Mutating a nanobody against the ribonuclease P protein

The target is the protein component of ribonuclease P from Spirochaetales, part of the enzyme that trims the 5′ end of precursor tRNA. The site combines strands, nearby loops and the end of a helix. All structures and outcomes here are computed, not measured.

Target sequence: MKKSLTKKEILRKQSDLKRIFASGKSFKCRGAKILFLPNFLIYNRFAVTLVRKYGNSVERNYSKRILREIYRTQKELISAPYDVVIVLYPGDYSFQDRYEQFNKLLRRANLV

Starting nanobody: EVQLVESGGGLVQAGGSLRLSCVASGITFNNYANAWYRQPPGNERDWVATIFDDETFYADSVKGRFTVSRDNAKNTLYLQMNSLEPEDTATYYCWDGRRRIWGQGTLVTVSS

Predicted starting complex, target first:
Amino acid sequence: MKKSLTKKEILRKQSDLKRIFASGKSFKCRGAKILFLPNFLIYNRFAVTLVRKYGNSVERNYSKRILREIYRTQKELISAPYDVVIVLYPGDYSFQDRYEQFNKLLRRANLV
Amino acid sequence: EVQLVESGGGLVQAGGSLRLSCVASGITFNNYANAWYRQPPGNERDWVATIFDDETFYADSVKGRFTVSRDNAKNTLYLQMNSLEPEDTATYYCWDGRRRIWGQGTLVTVSS
């Protein structure tokens, strides 16, 4: 129950996304990239984006959904307050692969 | 036990300066975000300034007047406040993003 992802925790304003893409710190691993910056809040905000040519709408929606679920279950372990964007690259990645990518990125970013 | 202890608050005339300190114990400040927030009387806690890595970020209302800094050797976060205005009156709180903890606060009162 504590792990629900509320509306205020979703990063969706274009100006906020542009700021993060322009000025965010970034780290990569195979299949994904993290970008992040401190925000003005007391909690983290999160977005998943996909590179151009990621795949069809079914693949895109599935990938976003599983990344949001992975984030939701771990969000209390992540340093705060940051705006965090995960960029996904296409590949034959399972749920477990994406979980491992996400956690590797968090460690490289020193957010855990 | 991890603690943040703020000091340096007090009563100051408008136009004056104060330097706030926040000493950490049980943790070491490093490249994680550390921040100052303030709570004006009867209001919610507002963001003031953040230091993250070697970068600093400021609320529009304090830009050019306040400077956040961090001395990792002394495990201390600072807020230099110049050209103080009555609107700066608040309890100032130190925040550590890795442990998600607040200090107890230090009161700053700016008189006209």

Numbering is sequential along each chain, not by an antibody scheme. Each round is compared with the parent, the best design so far. Mutated residues are always the binder's, and the residues they contact are the target's.

What happens when Arg100 in CDR3 becomes Tyr? The arginine hydrogen-bonds to the backbone of Lys75 and Ile78 and rests against Glu76 and Ala80. The mutant ranks higher and becomes the parent. Tyrosine keeps only the Ile78 bond and Ala80 contact, while the binder's Phe57 gains Phe40 and its Trp95 loses a bond to Ala80. These contacts do not readily explain the gain.

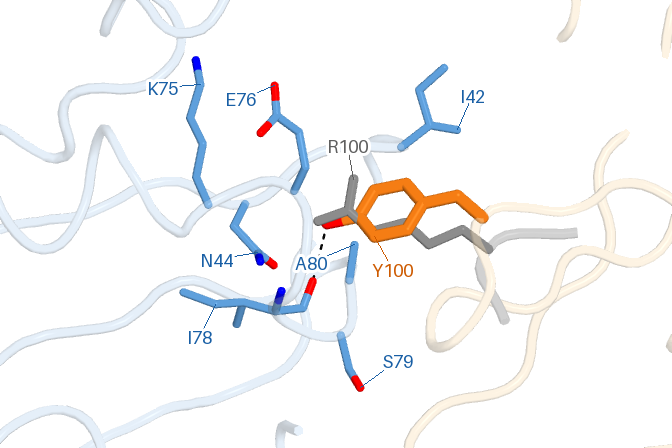
Arg100 to Tyr near target Lys75, Ile78 and Ala80, with the old side chain gray, the new one orange and target residues blue. Dashes in these pictures mark polar contacts in a single prediction; the text follows the consensus of the predictions, so the two can differ.

How does Thr50 to Asn fare in CDR2, where the threonine just grazes Phe40? It is strongly disfavored by the calculation. No reliable binding arrangement emerges, so the cause is uncertain, though a more polar amide may suit this hydrophobic neighborhood poorly.

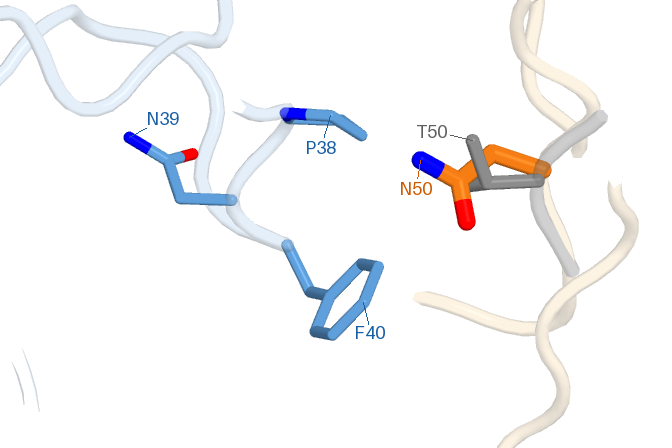
Thr50 to Asn, overlaid on the parent's pose, near target Pro38 and Phe40.

What about Tyr32 to His in CDR1 with Phe52 to Trp in CDR2? Tyr32 touches Lys25, Phe36 and Ala109 through Leu111, bonding to the Ala109 backbone; Phe52 lies against Lys25, Pro38 and Tyr82. The pair is predicted to bind better, and both carry forward. His32 hydrogen-bonds to Tyr82 and the Ala80 backbone, while Trp52 adds Phe36 and Leu37. The larger ring plausibly covers the strand more fully, but either mutation could be responsible.

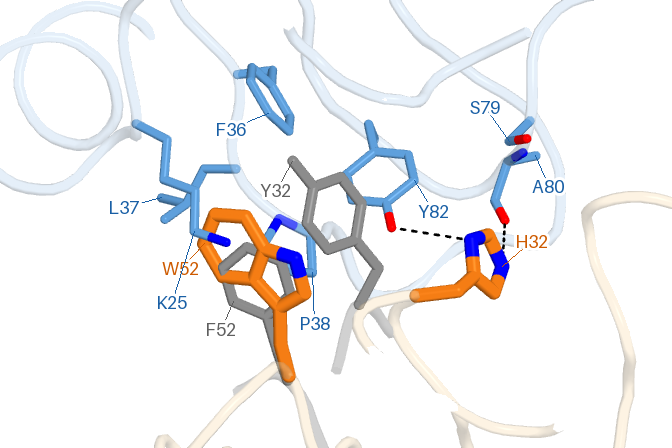
Tyr32 to His and Phe52 to Trp near target Lys25, Phe36, Pro38 and Tyr82.

Asp53 in CDR2 forms a salt bridge with Lys25. What does Asp53 to Ser do? The ranking hardly moves, and the parent stays. Serine makes no lasting contact, suggesting that the bridge contributes little, perhaps because water competes for the charges.

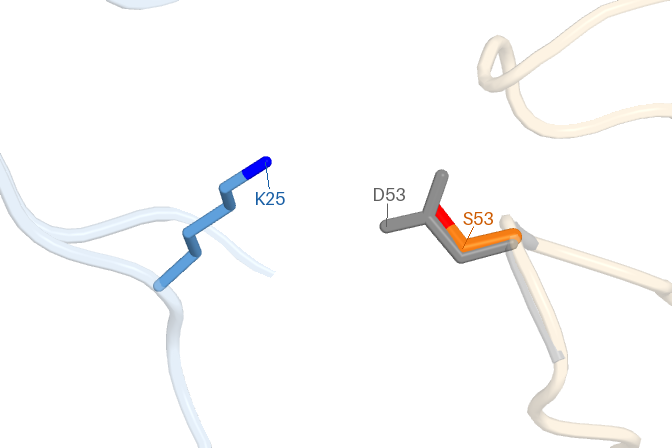
Asp53 to Ser beside target Lys25.

Gly97 in CDR3 shares a backbone-to-backbone hydrogen bond with Ala80. How does Gly97 to Arg compare? It ranks far lower, and the model cannot place the binder with confidence. Where two backbones meet so closely, there is probably little room for a long side chain.

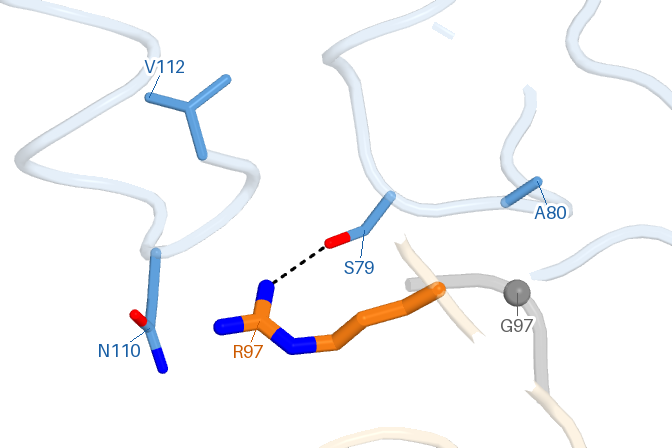
Gly97 to Arg near target Ser79 and Ala80.

What follows from Phe57 to Tyr in CDR2 with Tyr100 to Ser? Phe57 brushes Pro38, and Tyr100 holds the Ile78 backbone and Ala80. The combination is predicted to bind much worse. Tyr57 skims Phe40, Ser100 touches only Ala80, and the binder's His32 loses its bond to Tyr82. Serine may be too short to reach Ile78, although neither mutation is tested alone.

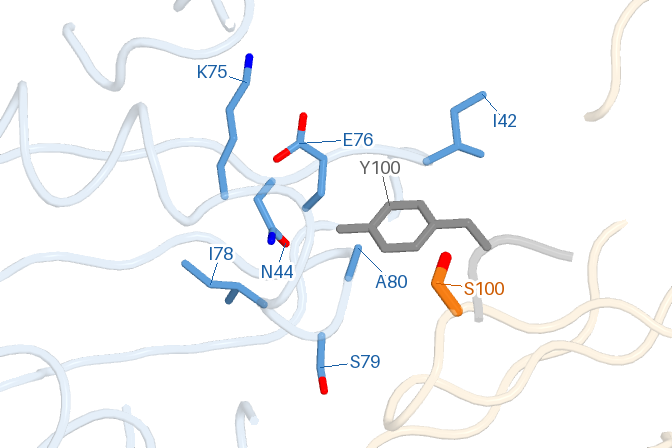
Tyr100 to Ser near target Ile78 and Ala80.

How does CDR3 respond to Gly97 to Ala, Arg98 to Tyr and Tyr100 to Gly? Gly97 bonds to Ala80, Arg98 lightly touches Ser79 and Ala80, and Tyr100 bonds to Ile78. This variant ranks far worse. Ala97 keeps the backbone bond and adds Ser79 and Tyr82, Tyr98 makes only faint contacts, and Gly100 loses hold of the target. Lost anchoring or an altered loop shape could be the cause.

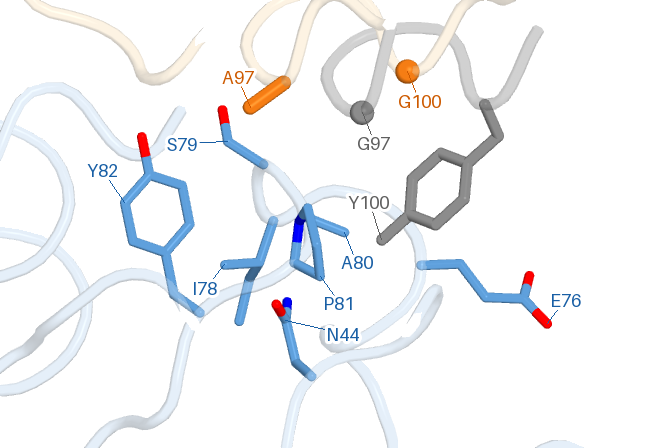
Gly97 to Ala and Tyr100 to Gly near target Ile78, Ala80 and Tyr82.

Does Asp53 to Glu, lengthening the acid paired with Lys25, make a difference? It ranks about level with the parent and is not kept. Glutamate preserves the salt bridge and adds packing against the lysine. Together with the serine result, this suggests a tolerant position.

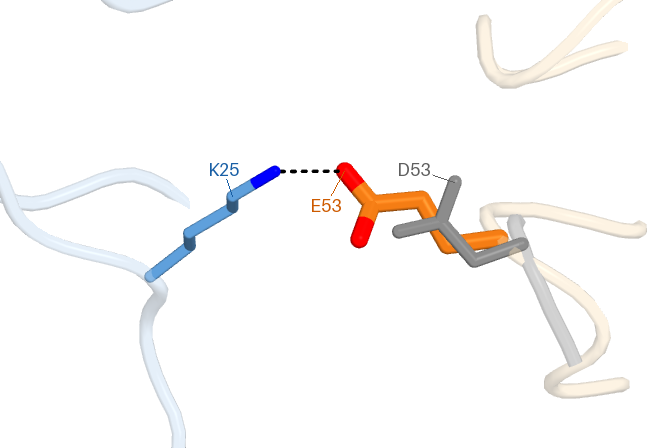
Asp53 to Glu beside target Lys25.

Ala33 in CDR1 sits against Pro38 and Tyr82, with its backbone hydrogen-bonded to Tyr82. What is the effect of Ala33 to Asp? It is predicted to destabilize the complex greatly. Aspartate still touches Tyr82 but loses that bond and Pro38. New hydrogen bonds elsewhere do not compensate, probably because burying a charge between two rings is costly.

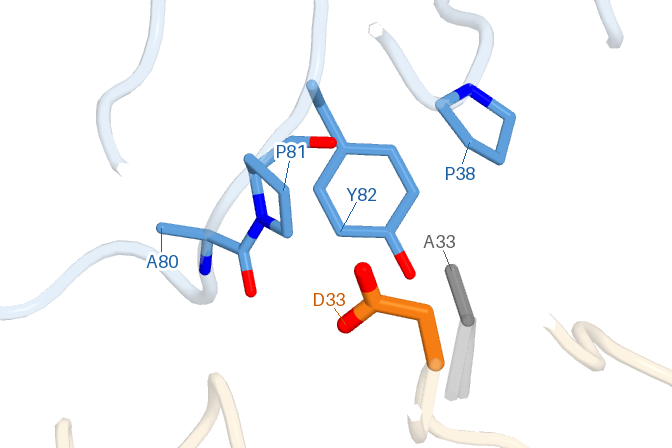
Ala33 to Asp near target Pro38 and Tyr82.

Where does Phe57 to Val with Gly97 to Asn lead? The old residues provide a light touch on Pro38 and the backbone bond to Ala80, respectively. The pair ranks far below the parent, with no dependable model of the complex. Crowding at 97 would fit the arginine result, but valine may contribute too.

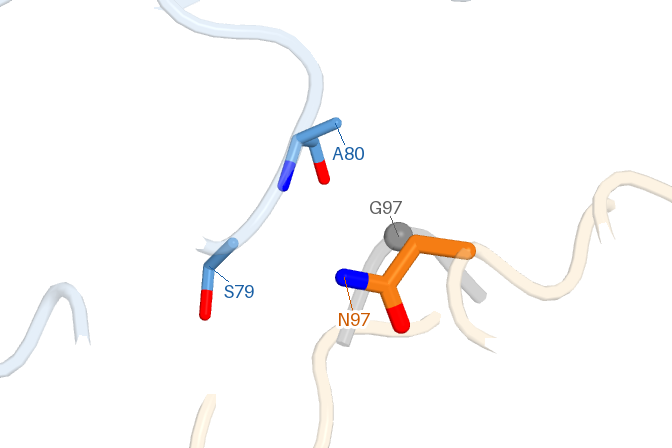
Gly97 to Asn near target Ser79 and Ala80.

What does Phe57 to Asp do alone, given the ring's slight contact with Pro38? The calculation strongly disfavors it. Aspartate finds no steady partner, and the binder's Trp95 loses contact with Ile42. So small a direct loss hardly explains the result; the ring may support neighboring binder residues, or charge may be unwelcome beside Pro38 and Phe40.

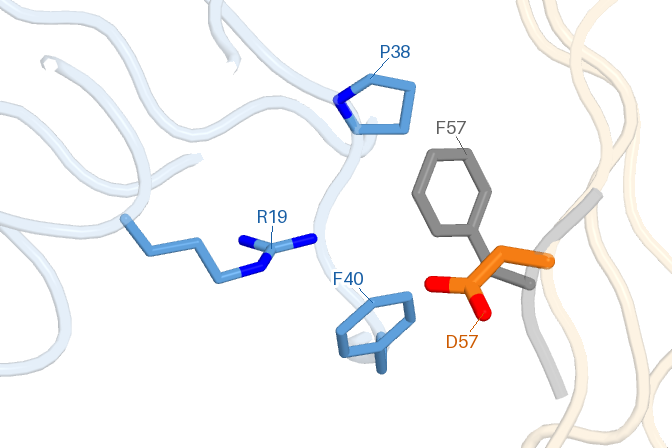
Phe57 to Asp near target Arg19, Pro38 and Phe40.

How does His32 to Ile fare with Phe57 to Val? His32 bonds to Ala80 and Tyr82, while Phe57 grazes Pro38. The variant ranks lower. Ile32 cannot make those side-chain bonds and only brushes Tyr82 and Asn110, while Val57 settles against Phe40. The cost cannot be assigned to either mutation.

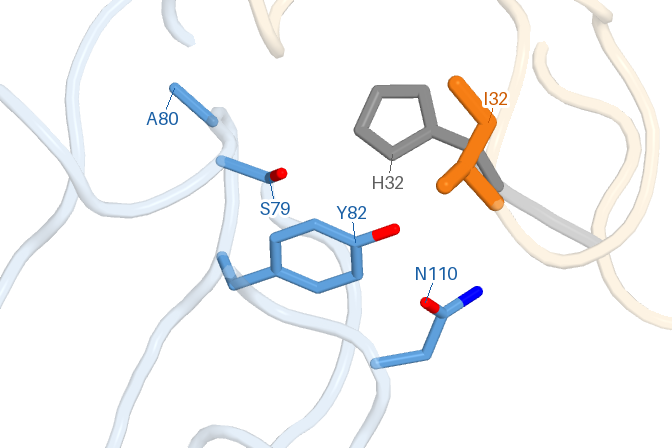
His32 to Ile near target Ala80, Tyr82 and Asn110.

What comes of Ala33 to Gln with Tyr100 to Gly? Alanine nestles against Pro38 and Tyr82, and tyrosine engages Ile78 and Ala80. Predicted binding is much worse. Gln33 keeps both neighbors but trades the Tyr82 bond for one to the Pro81 backbone, and Gly100 again makes no stable contact. A polar group at 33 and an empty position 100 are both plausible liabilities.

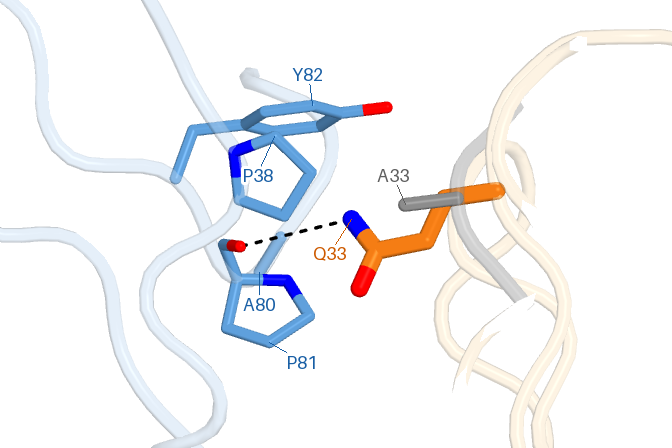
Ala33 to Gln near target Pro38, Pro81 and Tyr82.

And Phe57 to Val, Gly97 to Leu and Arg98 to Met? Gly97 bonds to Ala80, while Phe57 lightly touches Pro38 and Arg98 skims Ser79 and Ala80. The trio ranks far worse and yields no trustworthy placement. Bulk at 97 is again a suspect, though it is not isolated here.

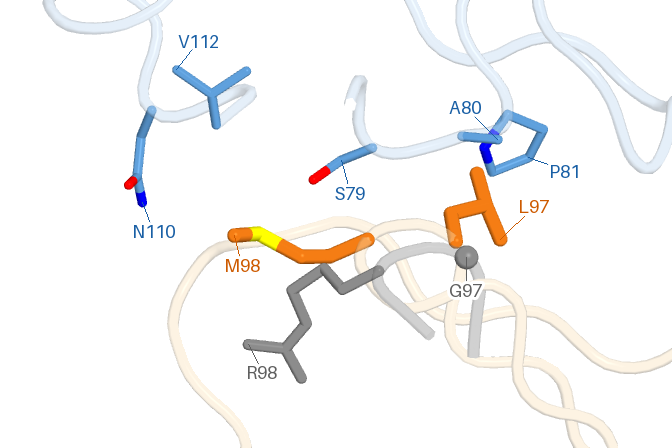
Gly97 to Leu and Arg98 to Met, overlaid on the parent's pose, near target Ser79, Ala80 and Asn110.

What results from His32 to Gly, Ala33 to Val and Tyr100 to Lys? His32 bonds to Ala80 and Tyr82, Ala33 meets Pro38 and Tyr82, and Tyr100 engages Ile78 and Ala80. The set is favored by the calculation and becomes the parent. Gly32 gives up the histidine's bonds, so these are evidently not essential. Val33 retains alanine's contacts with more hydrophobic bulk, Lys100 bonds to the backbones of both Glu76 and Ile78, and the binder's Trp95 regains its Ala80 bond. Lysine's positive charge may suit the carbonyls at the helix end, but the three mutations share the credit.

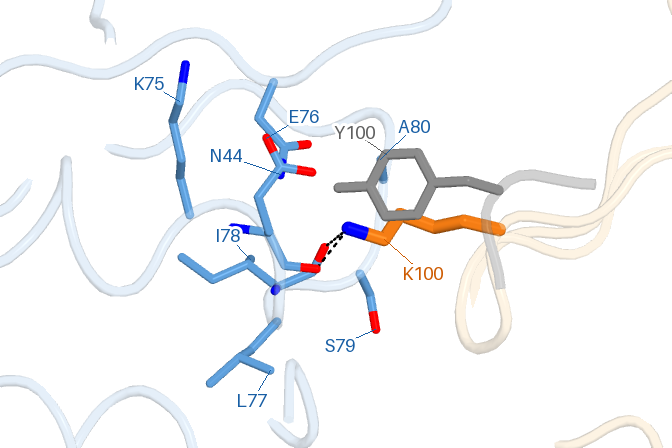
Tyr100 to Lys near target Glu76, Ile78 and Ala80.

Val33 now lies against Pro38 and Tyr82, and Gly97 still bonds to Ala80. How do Val33 to Asn and Gly97 to Leu compare? They are predicted to destabilize the complex markedly. Asn33 bonds to Tyr82 but loses the packing. Leu97 keeps the backbone bond and presses on Ala80, Pro81 and Tyr82, while the binder's Trp95 stops packing against Ala80. Leucine may be displacing a better contact.

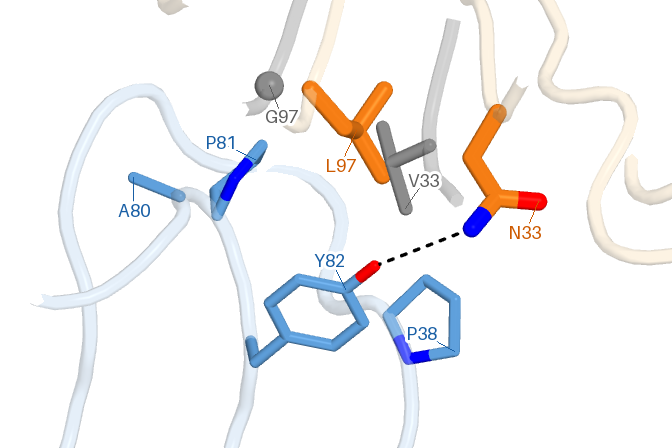
Val33 to Asn and Gly97 to Leu near target Pro38, Ala80 and Tyr82.

What about Val33 to Trp, Arg98 to Leu and Lys100 to Ile? Val33 contacts Pro38 and Tyr82, Arg98 now bonds to Asn110 and the Val112 backbone, and Lys100 bonds to Glu76 and Ile78. The design ranks far lower, and its position on the target is unresolved. Tryptophan may overfill its space, and neither aliphatic side chain can donate the hydrogen bonds it replaces.

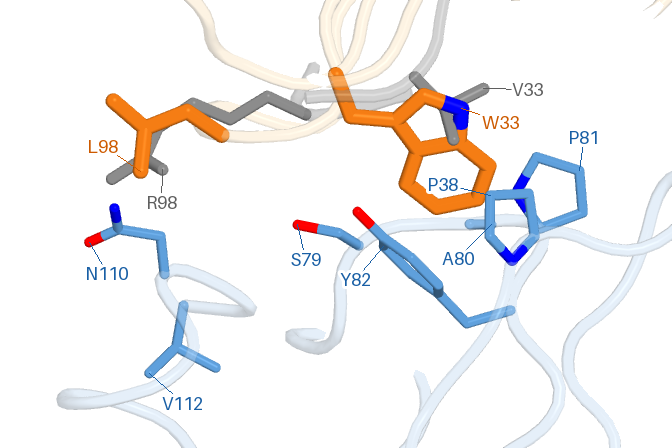
Val33 to Trp and Arg98 to Leu near target Pro38, Tyr82, Asn110 and Val112.

What do Asn30 to Gly in CDR1 and Asp54 to Thr in CDR2 change? Asn30 only brushes Asn110, and Asp54 has no regular partner. The ranking is essentially unchanged, and the parent stays. Neither new residue holds a contact, consistent with positions outside the core of the interface.

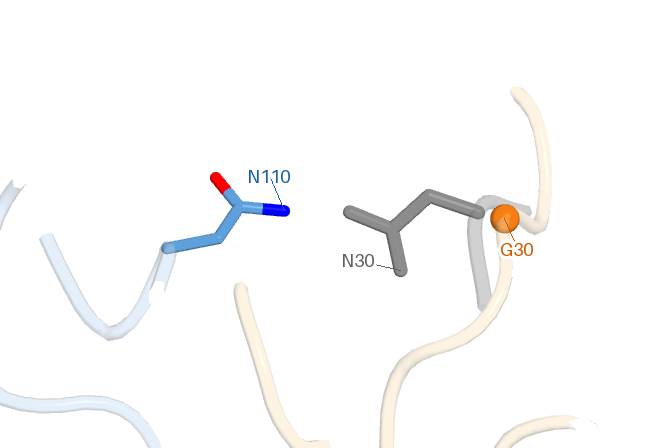
Asn30 to Gly near target Asn110.

The best design overall carries Tyr32 to Gly, Ala33 to Val, Phe52 to Trp and Arg100 to Lys. It ranks far higher than the start, and its interface is modelled with confidence.

Final nanobody: EVQLVESGGGLVQAGGSLRLSCVASGITFNNGVNAWYRQPPGNERDWVATIWDDETFYADSVKGRFTVSRDNAKNTLYLQMNSLEPEDTATYYCWDGRRKIWGQGTLVTVSS

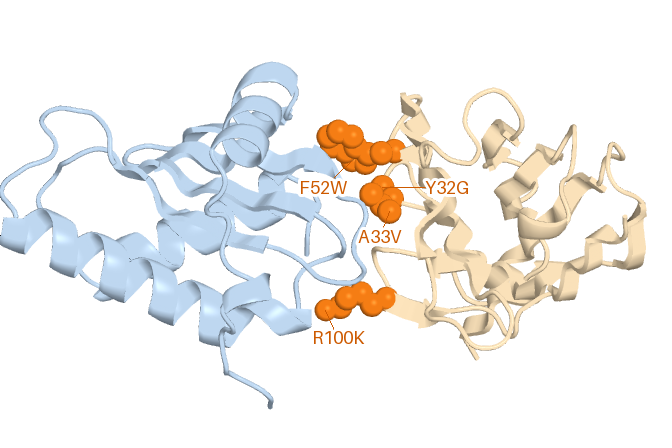
The final complex, with the target pale blue, the binder pale orange and side chains that differ from the start as orange spheres.

The predictions favor a binder that covers the target's hydrophobic patch and hydrogen-bonds to its exposed backbone. That means a small nonpolar residue at binder position 33 against Pro38 and Tyr82, and a large aromatic at 52 across Phe36 to Pro38. In CDR3, they favor Trp95 against Ala80 and Pro81, glycine at 97, and a long hydrogen-bond donor at 100 reaching the Ile78 backbone, with Arg98 holding the target's C-terminus. Framework residues Tyr37, Trp47 and Trp102, never varied, cover target Phe40 to Ile42.

The calculations leave some freedom at binder positions 30, 53 and 54. They argue against Asn at 50, Asp at 33 or 57, and Arg at 97. On evidence from combined mutations only, they also discourage other side chains at 97, polar or very large residues at 33, and very short ones at 100.